Client: What is the target, and where is its site?

Consultant: It is an NlpC/P60 family protein from Micrococcales, possibly just one domain of it. The site combines a helical surface with neighbouring loops.

Client: The binder is an antibody Fv, and these are the sequences.

Target: MVAPPNGNVVQTAIAFARSQLGKPYVLGGAGPNTWDCSGLTMKAYAYAGVYIGAHSVNDQYYTARNKGQLVSYGAKQAGDLIFWGSGPGDFYHVGIYIGNGQMIAAPTEGDVVKVQSVWGSPWSQVARPSA

Starting design: VH: QVQLVQSGAEVKKPGSSVKVSCKASGYTFTSYQIHWVRQAPGQGLEWIGYIIPRSGYTEYNQKFKDKATITADESTNTAYMELSSLRSEDTAVYYCAREYLALEYWGQGTLVTVSS VL: DIQMTQSPSTLSASVGDRVTITCSASSSILYVHWYQQKPGKAPKLLIYTTSRLQSGVPARFSGSGSGTEFTLTISSLQPDDFATYYCHQDFSSPLTFGQGTKVEVK

A model of the two together, with the target as the first chain:
């Protein structure tokens, strides 16, 4: 069996991200021991059989846009990618929404992959790679 | 098309050092880790370490921490591994490999022979 | 460190045989990758994340497993399949390979 069926992509990506909890943030990290924000999202969805873009927050936004997978932030669902920054080309952070106002992210140097509340002022769109 | 082309075979005396190169092409060099794996004659695969080219961050198998030094040069899209204080048991084929989810692309290997 | 132990170390088989190679991890991991290597050549990725075939790999190869136990199966061995096979974990550093399983002609 190659990729999970369409109904399991979100659960598979989130399970991957949960398996990385506690591992340190290193800029440019894409596992197995260290992660940055877009490295974590990239590998989580790759594990689920979905290409979401290269190791770049902006590329992941553009990949979703080109696939018609951007939705309003207010309509976010578990598995969606949440972006921070002043807009396309200037995004600096991404996390995986897991519902109930929470996400899994690799936040910044000196920190670890963690579950945390969605903070600050996210971008007005989220990406839905499972769609 | 992704390619990793390694430097040629080396014959070295004990106590010397060697620097193996791995030139990458066909992709954005800074977006992927480069791993180094060795295979002594007739033996299995041993992971040596990796580098994150964007930051220079490295991780090593503890067995090789005092033996190998991994570096990368973004301007030439080339990763390097230097082996120091060579001994006969360092005789092996050394591979570089690029990782996205697994080690999908491998260099052709570099035989390093250490003999007197 | 997570040790990867393959069984058997050597397997004699004939063309057409069903071949099964197992890989045991010393602690639970999320998935394994499988590599094929022929003498004088670099390893070649066959299967990633336990069960997904790399592009260009024949459908007679399959993988399964979870937790600590993983299996590579060749449903009908072909002459091109006589090689050494390695499982590999990248869940935790140091990254480790199984010791290898040589599949040789009977």
């Amino acid at each position: 069996m190659v990729a999970p069926p369409n109904g399991n992509v979100v659960q598979t990506a989130i399970a991957f991200a949960r398996s990385q909890l506690g591992k340190p943030y290193v800029l440019g990290g894409a596992g197995p021991n260290t992660w940055d924000c877009s490295g974590l999202t990239m590998k989580a969805y790759a594990y689920a059989g979905v290409y979401i873009g290269a190791h770049s927050v902006n590329d992941q936004y553009y990949t979703a846009r080109n696939k018609g997978q951007l939705v309003s932030y207010g309509a976010k669902q578990a598995g969606d990618l949440i972006f921070w920054g002043s807009g396309p080309g200037d995004f600096y952070h991404v996390g995986i929404y897991i519902g109930n106002g929470q996400m899994i992210a690799a936040p910044t140097e000196g920190d670890v992959v963690k579950v945390q509340s969605v903070w600050g002022s996210p971008w007005s769109q989220v990406a839905r790679p499972s769609a | 098309q992704v390619q990793l082309v390694q430097s040629g075979a080396e014959v070295k005396k004990p106590g010397s050092s060697v620097k193996v190169s791995c030139k990458a092409s066909g992709y954005t060099f800074t977006s992927y880790q480069i791993h180094w794996v060795r295979q002594a004659p007739g033996q299995g695969l041993e992971w040596i370490g990796y580098i994150i080219p964007r930051s220079g961050y490295t991780e090593y198998n503890q067995k090789f921490k005092d033996k190998a030094t991994i570096t990368a040069d973004e301007s030439t899209n080339t990763a390097y591994m230097e082996l120091s204080s060579l001994r006969s048991e360092d005789t092996a084929v050394y591979y570089c490999a690029r990782e996205y989810l697994a080690l999908e692309y491998w260099g052709q290997g570099t035989l390093v022979t250490v003999s007197s | 460190d997570i040790q990867m132990t393959q069984s058997p170390s050597t397997l004699s088989a004939s063309v057409g045989d069903r071949v099964t190679i197992t890989c045991s991890a010393s602690s639970s991991i999320l998935y394994v990758h499988w590599y094929q290597q022929k003498p004088g050549k670099a390893p070649k990725l066959l299967i990633y994340t336990t069960s997904r075939l790399q592009s260009g790999v024949p459908a007679r190869f399959s993988g399964s497993g979870s937790g600590t136990e993983f299996t590579l199966t060749i449903s009908s061995l072909q002459p091109d399949d006589f090689a050494t096979y390695y499982c590999h974990q990248d869940f935790s550093s140091p990254l480790t390979f199984g010791q290898g399983t040589k599949v040789e002609v009977k």

How should I read your answers?

Consultant: Structures and outcomes are computed rather than measured, with each shift in binding reflecting how a prediction model rates that variant's interface. Numbering is sequential along each chain. Binder residues are marked heavy or light, and all others are the target's. Each candidate is built on and compared with the incumbent, the best design so far.

Client: What happens with heavy tyrosine 57 to valine, heavy tyrosine 100 to glycine, light leucine 30 to tryptophan and light arginine 52 to asparagine?

Consultant: Together they come out ahead in the prediction, and this candidate becomes the incumbent. In CDR-L1, light Trp30 keeps the leucine's contacts with Phe16 and Tyr47 and extends to Ala15 and Ser19, plausibly because a broad ring covers more helical surface. The other changes shed contacts. Heavy Val57 in CDR-H2 keeps Val26 but loses Thr34. Heavy Gly100 in CDR-H3 gives up packing against Met42 and Ala46 and a backbone hydrogen bond to Lys43, while neighbouring heavy Leu101 picks up Met42 and Tyr51. Light Asn52 in CDR-L2 loses the arginine's hydrogen bond to the Tyr47 backbone. No single change can take the credit.

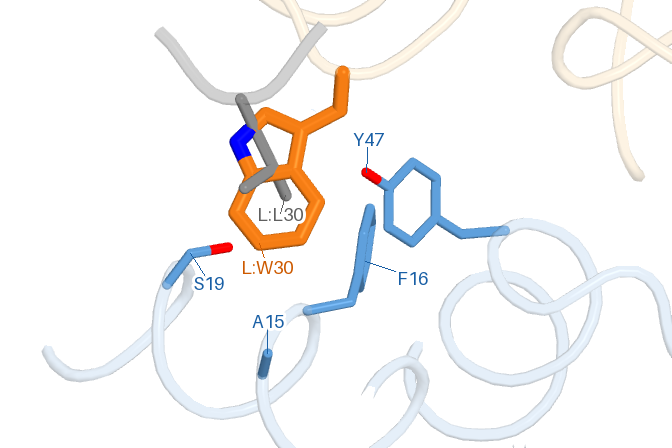
Light leucine 30 to tryptophan beside Ala15, Phe16, Ser19 and Tyr47, with the old side chain gray, the new one orange and target residues blue. Dashes in these pictures mark polar contacts in a single prediction; the discussion ignores those that don't recur across predictions.

Client: And heavy glutamate 99 to tyrosine?

Consultant: Predicted binding is about the same, so the incumbent stays. This CDR-H3 position exchanges a salt bridge with Lys43 for a hydrogen bond to the same lysine, suggesting that a neutral polar partner can stand in for the charge.

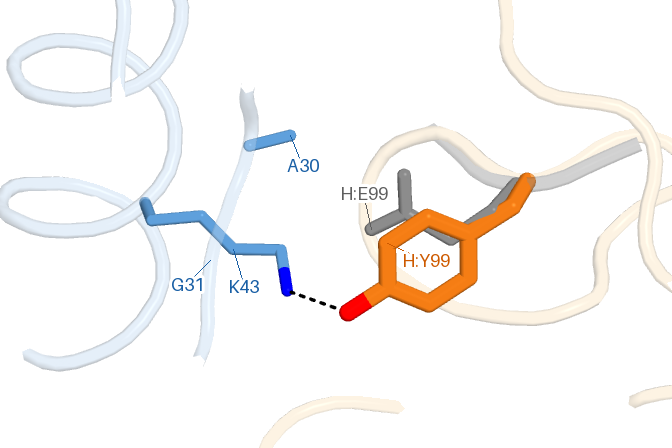
Heavy glutamate 99 to tyrosine, with target Ala30, Gly31 and Lys43.

Client: What about light tyrosine 48 to tryptophan?

Consultant: That is predicted to strengthen binding, and it is carried forward. The position is in the framework, just before CDR-L2. Tyrosine only grazes Ala46 and Tyr51, whereas tryptophan rests against both. Its larger ring system probably closes a gap over this hydrophobic patch.

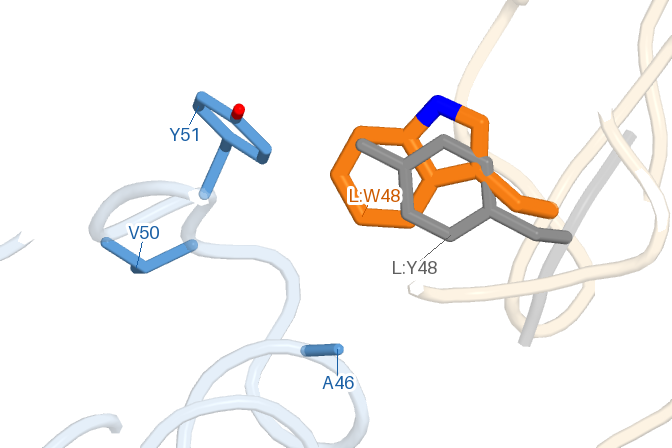
Light tyrosine 48 to tryptophan, with target Ala46, Val50 and Tyr51.

Client: How does light aspartate 90 to glutamine fare?

Consultant: It comes out level in the prediction and is not kept. The CDR-L3 aspartate forms a salt bridge with Lys43, while glutamine merely brushes Lys43 and Pro32. The ion pair may be worth little overall, since charged groups give up favorable contact with water to form one.

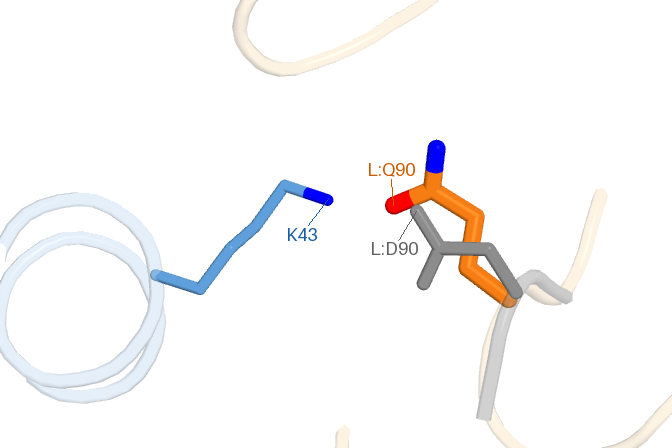
Light aspartate 90 to glutamine, with target Lys43.

Client: What does heavy serine 55 to asparagine do?

Consultant: This candidate comes out ahead in the prediction and takes over as incumbent. The CDR-H2 serine bonds to the Leu27 backbone in the starting design, but in the design this candidate is built on it hardly reaches Val26 or Leu27. Asparagine restores the hydrogen bond, probably helped by its extra length. Elsewhere, heavy Gln33 bonds to the Gly28 backbone, the heavy Leu101 backbone bonds to Lys43, and heavy Glu99 trades its Lys43 salt bridge for a hydrogen bond to His55.

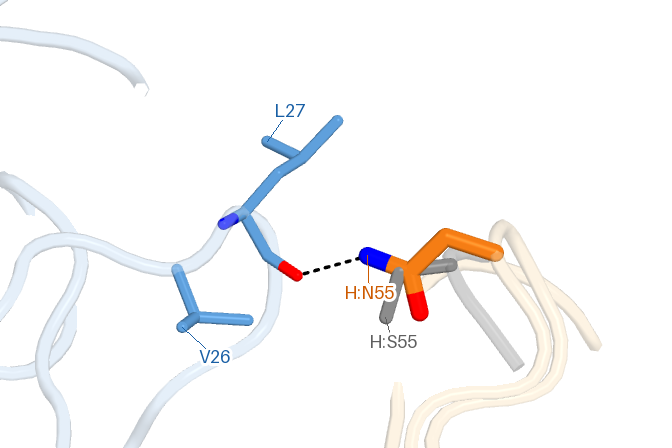
Heavy serine 55 to asparagine, with target Val26 and Leu27.

Client: Suppose we pair light tyrosine 31 to lysine with light tryptophan 48 to phenylalanine.

Consultant: The pair is predicted to weaken binding greatly, so the incumbent holds. In CDR-L1, light Lys31 still lies against Tyr47, though without an aromatic ring. Light Phe48 loses the packing on Ala46 and Tyr51 and only skims Gly49. The smaller ring is a plausible cause, but the lysine may share the blame.

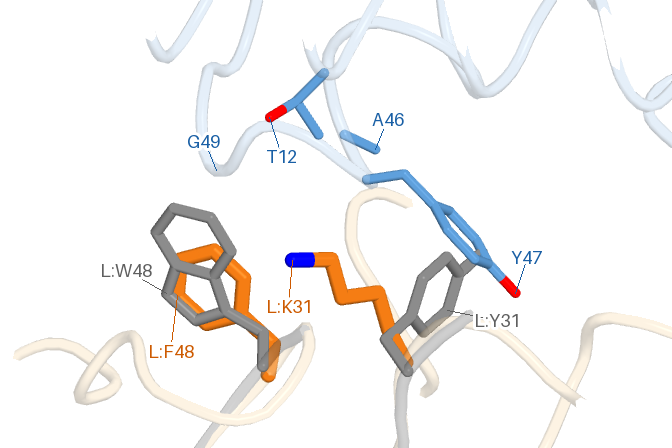
Light tryptophan 48 to phenylalanine and light tyrosine 31 to lysine, with the old binder laid onto the new pose and target Thr12, Ala46, Tyr47 and Gly49 drawn.

Client: How about heavy glutamate 59 to tyrosine with light aspartate 90 to methionine?

Consultant: They fall behind in the prediction and are dropped. In CDR-H2, heavy Glu59 hydrogen-bonds to Asn33 in the incumbent, while tyrosine just packs against Asn33 and Thr34. Light Met90 cannot form the Lys43 salt bridge. Glutamine loses that bridge without a clear cost, which casts suspicion on the heavy change, although a nonpolar methionine could carry its own penalty.

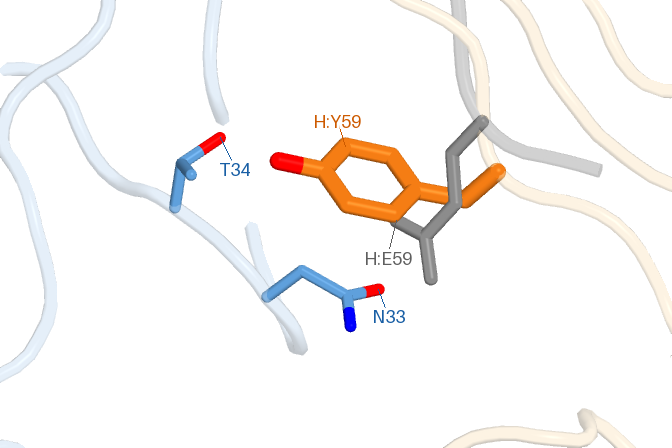
Heavy glutamate 59 to tyrosine, with target Asn33 and Thr34.

Client: And heavy asparagine 55 to valine?

Consultant: Predicted binding weakens, and the asparagine stays. Valine touches Leu27, but its side chain cannot hydrogen-bond to the backbone there. With serine also behind asparagine, this position appears to need both polarity and reach.

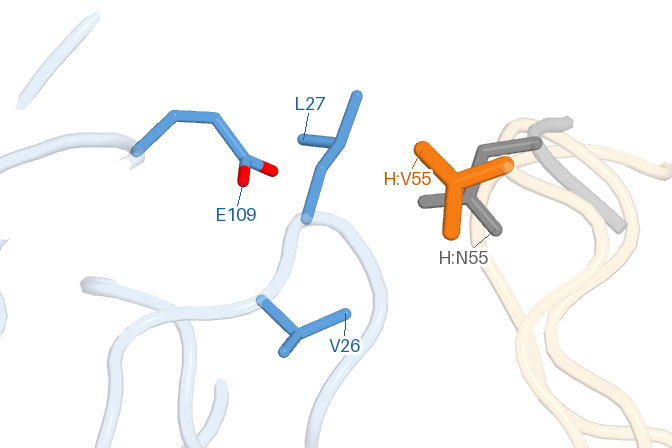
Heavy asparagine 55 to valine, with target Val26, Leu27 and Glu109.

Client: What about light tryptophan 48 to tyrosine?

Consultant: It comes out far behind in the prediction, so tryptophan remains. This reversal loses the packing against Ala46 and Tyr51, leaving only a faint touch on the latter. Since the change is made alone, it supports the idea that this patch needs the larger ring system.

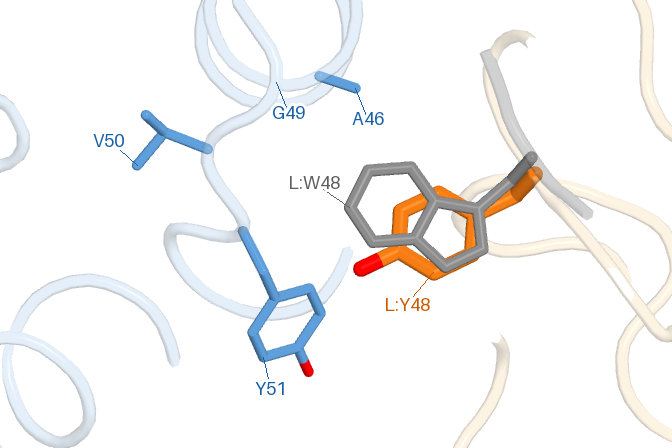
Light tryptophan 48 to tyrosine, with target Ala46, Gly49, Val50 and Tyr51.

Client: What comes of heavy glycine 100 to histidine plus light tyrosine 31 to leucine?

Consultant: They are predicted to weaken binding sharply, and neither is kept. Heavy His100 packs against Met42, Tyr51 and Ala54, where glycine makes little contact, and light Leu31 still meets Tyr47. However, the hydrogen bonds from heavy Gln33, Glu99 and Leu101 disappear. The added bulk may displace CDR-H3, or the aromatic ring of light Tyr31 may matter; this candidate cannot separate the two.

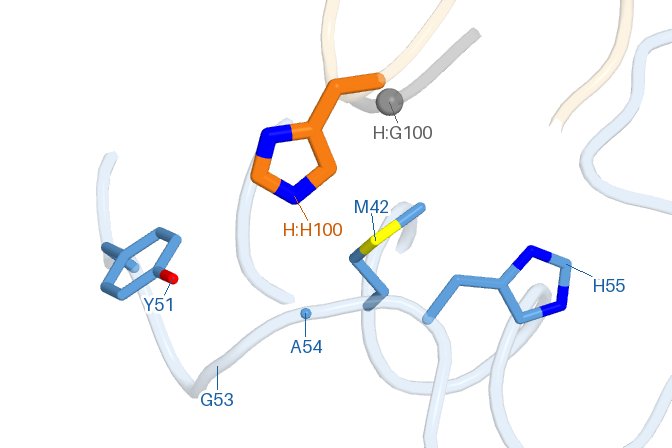
Heavy glycine 100 to histidine, with target Met42, Tyr51, Gly53, Ala54 and His55.

Client: And heavy glutamate 59 to arginine?

Consultant: The prediction puts it far behind the incumbent, which stays. Arginine lies against Asn33 without the glutamate's hydrogen bond, as tyrosine does. A compact hydrogen-bond acceptor seems to suit this spot, and reversing the charge may add to the cost.

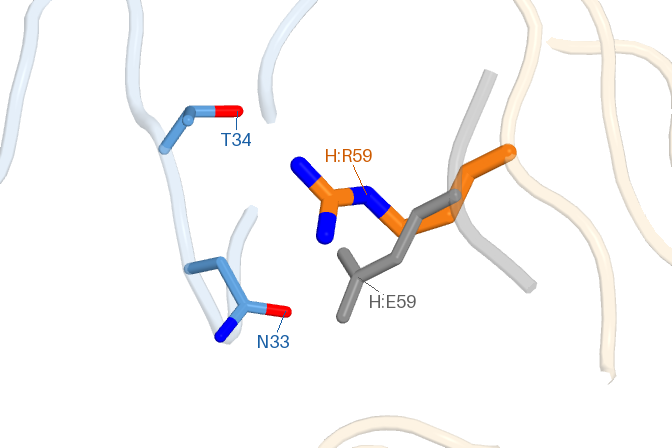
Heavy glutamate 59 to arginine, with target Asn33 and Thr34.

Client: What happens with heavy tyrosine 32 to isoleucine and light phenylalanine 91 to valine?

Consultant: The pair is predicted to strengthen binding and becomes the incumbent. In CDR-H1, heavy Ile32 packs against His55 as the tyrosine does. In CDR-L3, light Val91 is only marginally in contact with Pro32, like the phenylalanine. Light Trp30 even loses Ala15, so the contacts do not explain the gain.

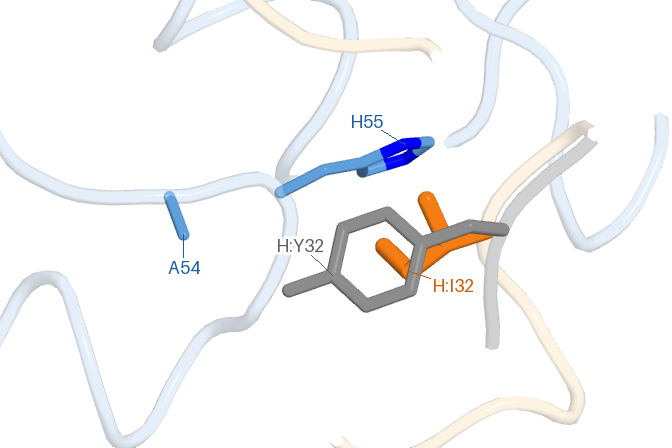
Heavy tyrosine 32 to isoleucine, with target Ala54 and His55.

Client: Consider heavy isoleucine 52 to valine, heavy glycine 100 to isoleucine, light serine 28 to valine and light tryptophan 48 to methionine.

Consultant: That candidate comes out far behind in the prediction and is set aside. Its placement on the target is too uncertain to read new contacts. In the incumbent, heavy Ile52 in CDR-H2 rests on Gly28, heavy Gly100 sits near Met42 and Lys43, light Ser28 in CDR-L1 has no consistent contact, and light Trp48 covers Ala46, Gly49, Val50 and Tyr51. Losing the tryptophan is a likely contributor, though it is not isolated here.

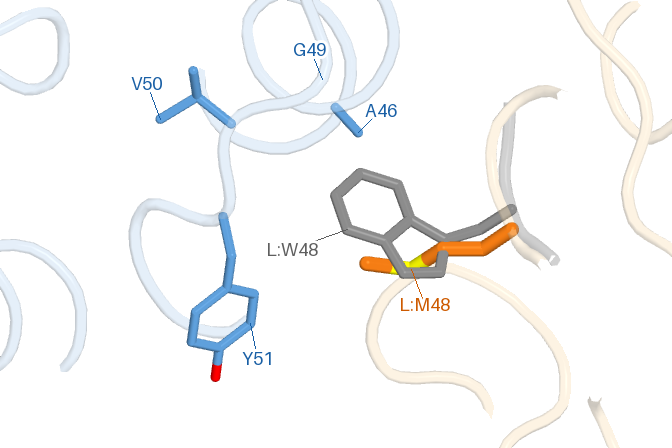
Light tryptophan 48 to methionine, with target Ala46, Gly49, Val50 and Tyr51.

Client: What about light isoleucine 29 to leucine?

Consultant: It makes essentially no difference to predicted binding, and the incumbent stays. Neither side chain at this CDR-L1 position holds a consistent contact with the target, so a swap between similar hydrophobic residues probably has little to act on.

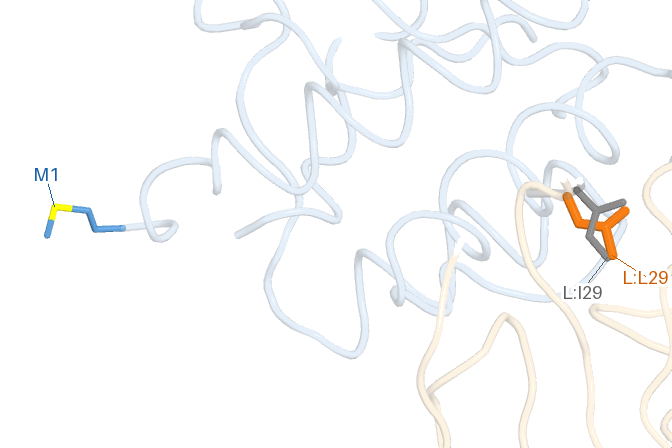
Light isoleucine 29 to leucine, with target Met1.

Client: And light threonine 49 to leucine?

Consultant: It is predicted to weaken binding severely and is not kept. Both residues at this CDR-L2 position pack against Ala46 and Tyr47, but only threonine hydrogen-bonds to the Ala46 backbone. Light Trp48 and light Asn52 also lose Gly49, suggesting that leucine both removes an anchor and crowds its neighbours away.

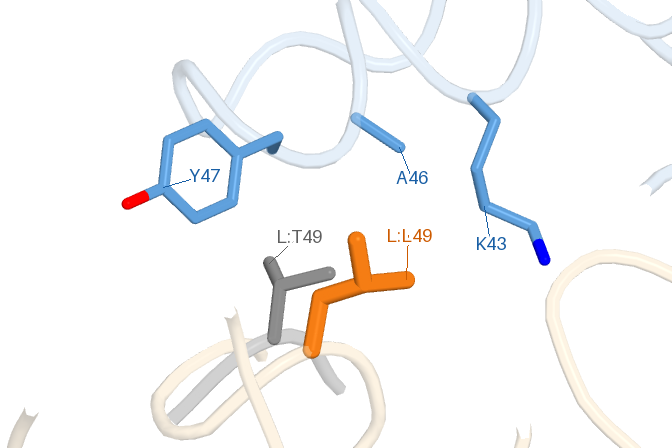
Light threonine 49 to leucine, with target Lys43, Ala46 and Tyr47.

Client: Which design is best overall?

Consultant: The candidate that adds heavy Ile32 and light Val91. It also carries heavy Asn55, Val57 and Gly100 and light Trp30, Trp48 and Asn52. It is far ahead of the start in the prediction, with a confidently modelled interface.

Its sequence is: VH: QVQLVQSGAEVKKPGSSVKVSCKASGYTFTSIQIHWVRQAPGQGLEWIGYIIPRNGVTEYNQKFKDKATITADESTNTAYMELSSLRSEDTAVYYCAREGLALEYWGQGTLVTVSS VL: DIQMTQSPSTLSASVGDRVTITCSASSSIWYVHWYQQKPGKAPKLLIWTTSNLQSGVPARFSGSGSGTEFTLTISSLQPDDFATYYCHQDVSSPLTFGQGTKVEVK

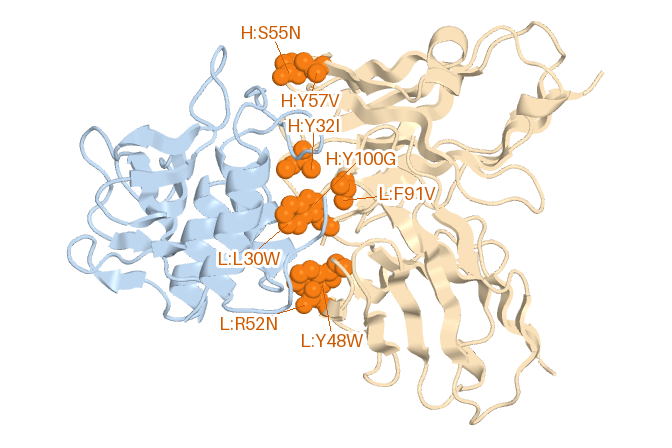
The whole final complex, with the target pale blue, the binder pale orange and side chains that differ from the start as orange spheres.

Client: So what does this target want from a binder?

Consultant: The predictions favor broad aromatic cover from the light chain, most clearly light Trp48 over Ala46, Gly49, Val50 and Tyr51. Light Trp30 and Tyr31 cover the area around Phe16 and Tyr47, though neither is tested alone. The predictions also favor compact polar side chains that make specific hydrogen bonds: light Thr49 to the Ala46 backbone, heavy Asn55 to the Leu27 backbone and heavy Glu59 to Asn33. Either salt bridge to Lys43 appears individually replaceable by a polar residue.

They disfavor shrinking light Trp48, putting hydrophobic side chains at light 49 or heavy 55, and placing arginine at heavy 59. Enlarging heavy Gly100 is also suspect, though that evidence comes only from combined changes.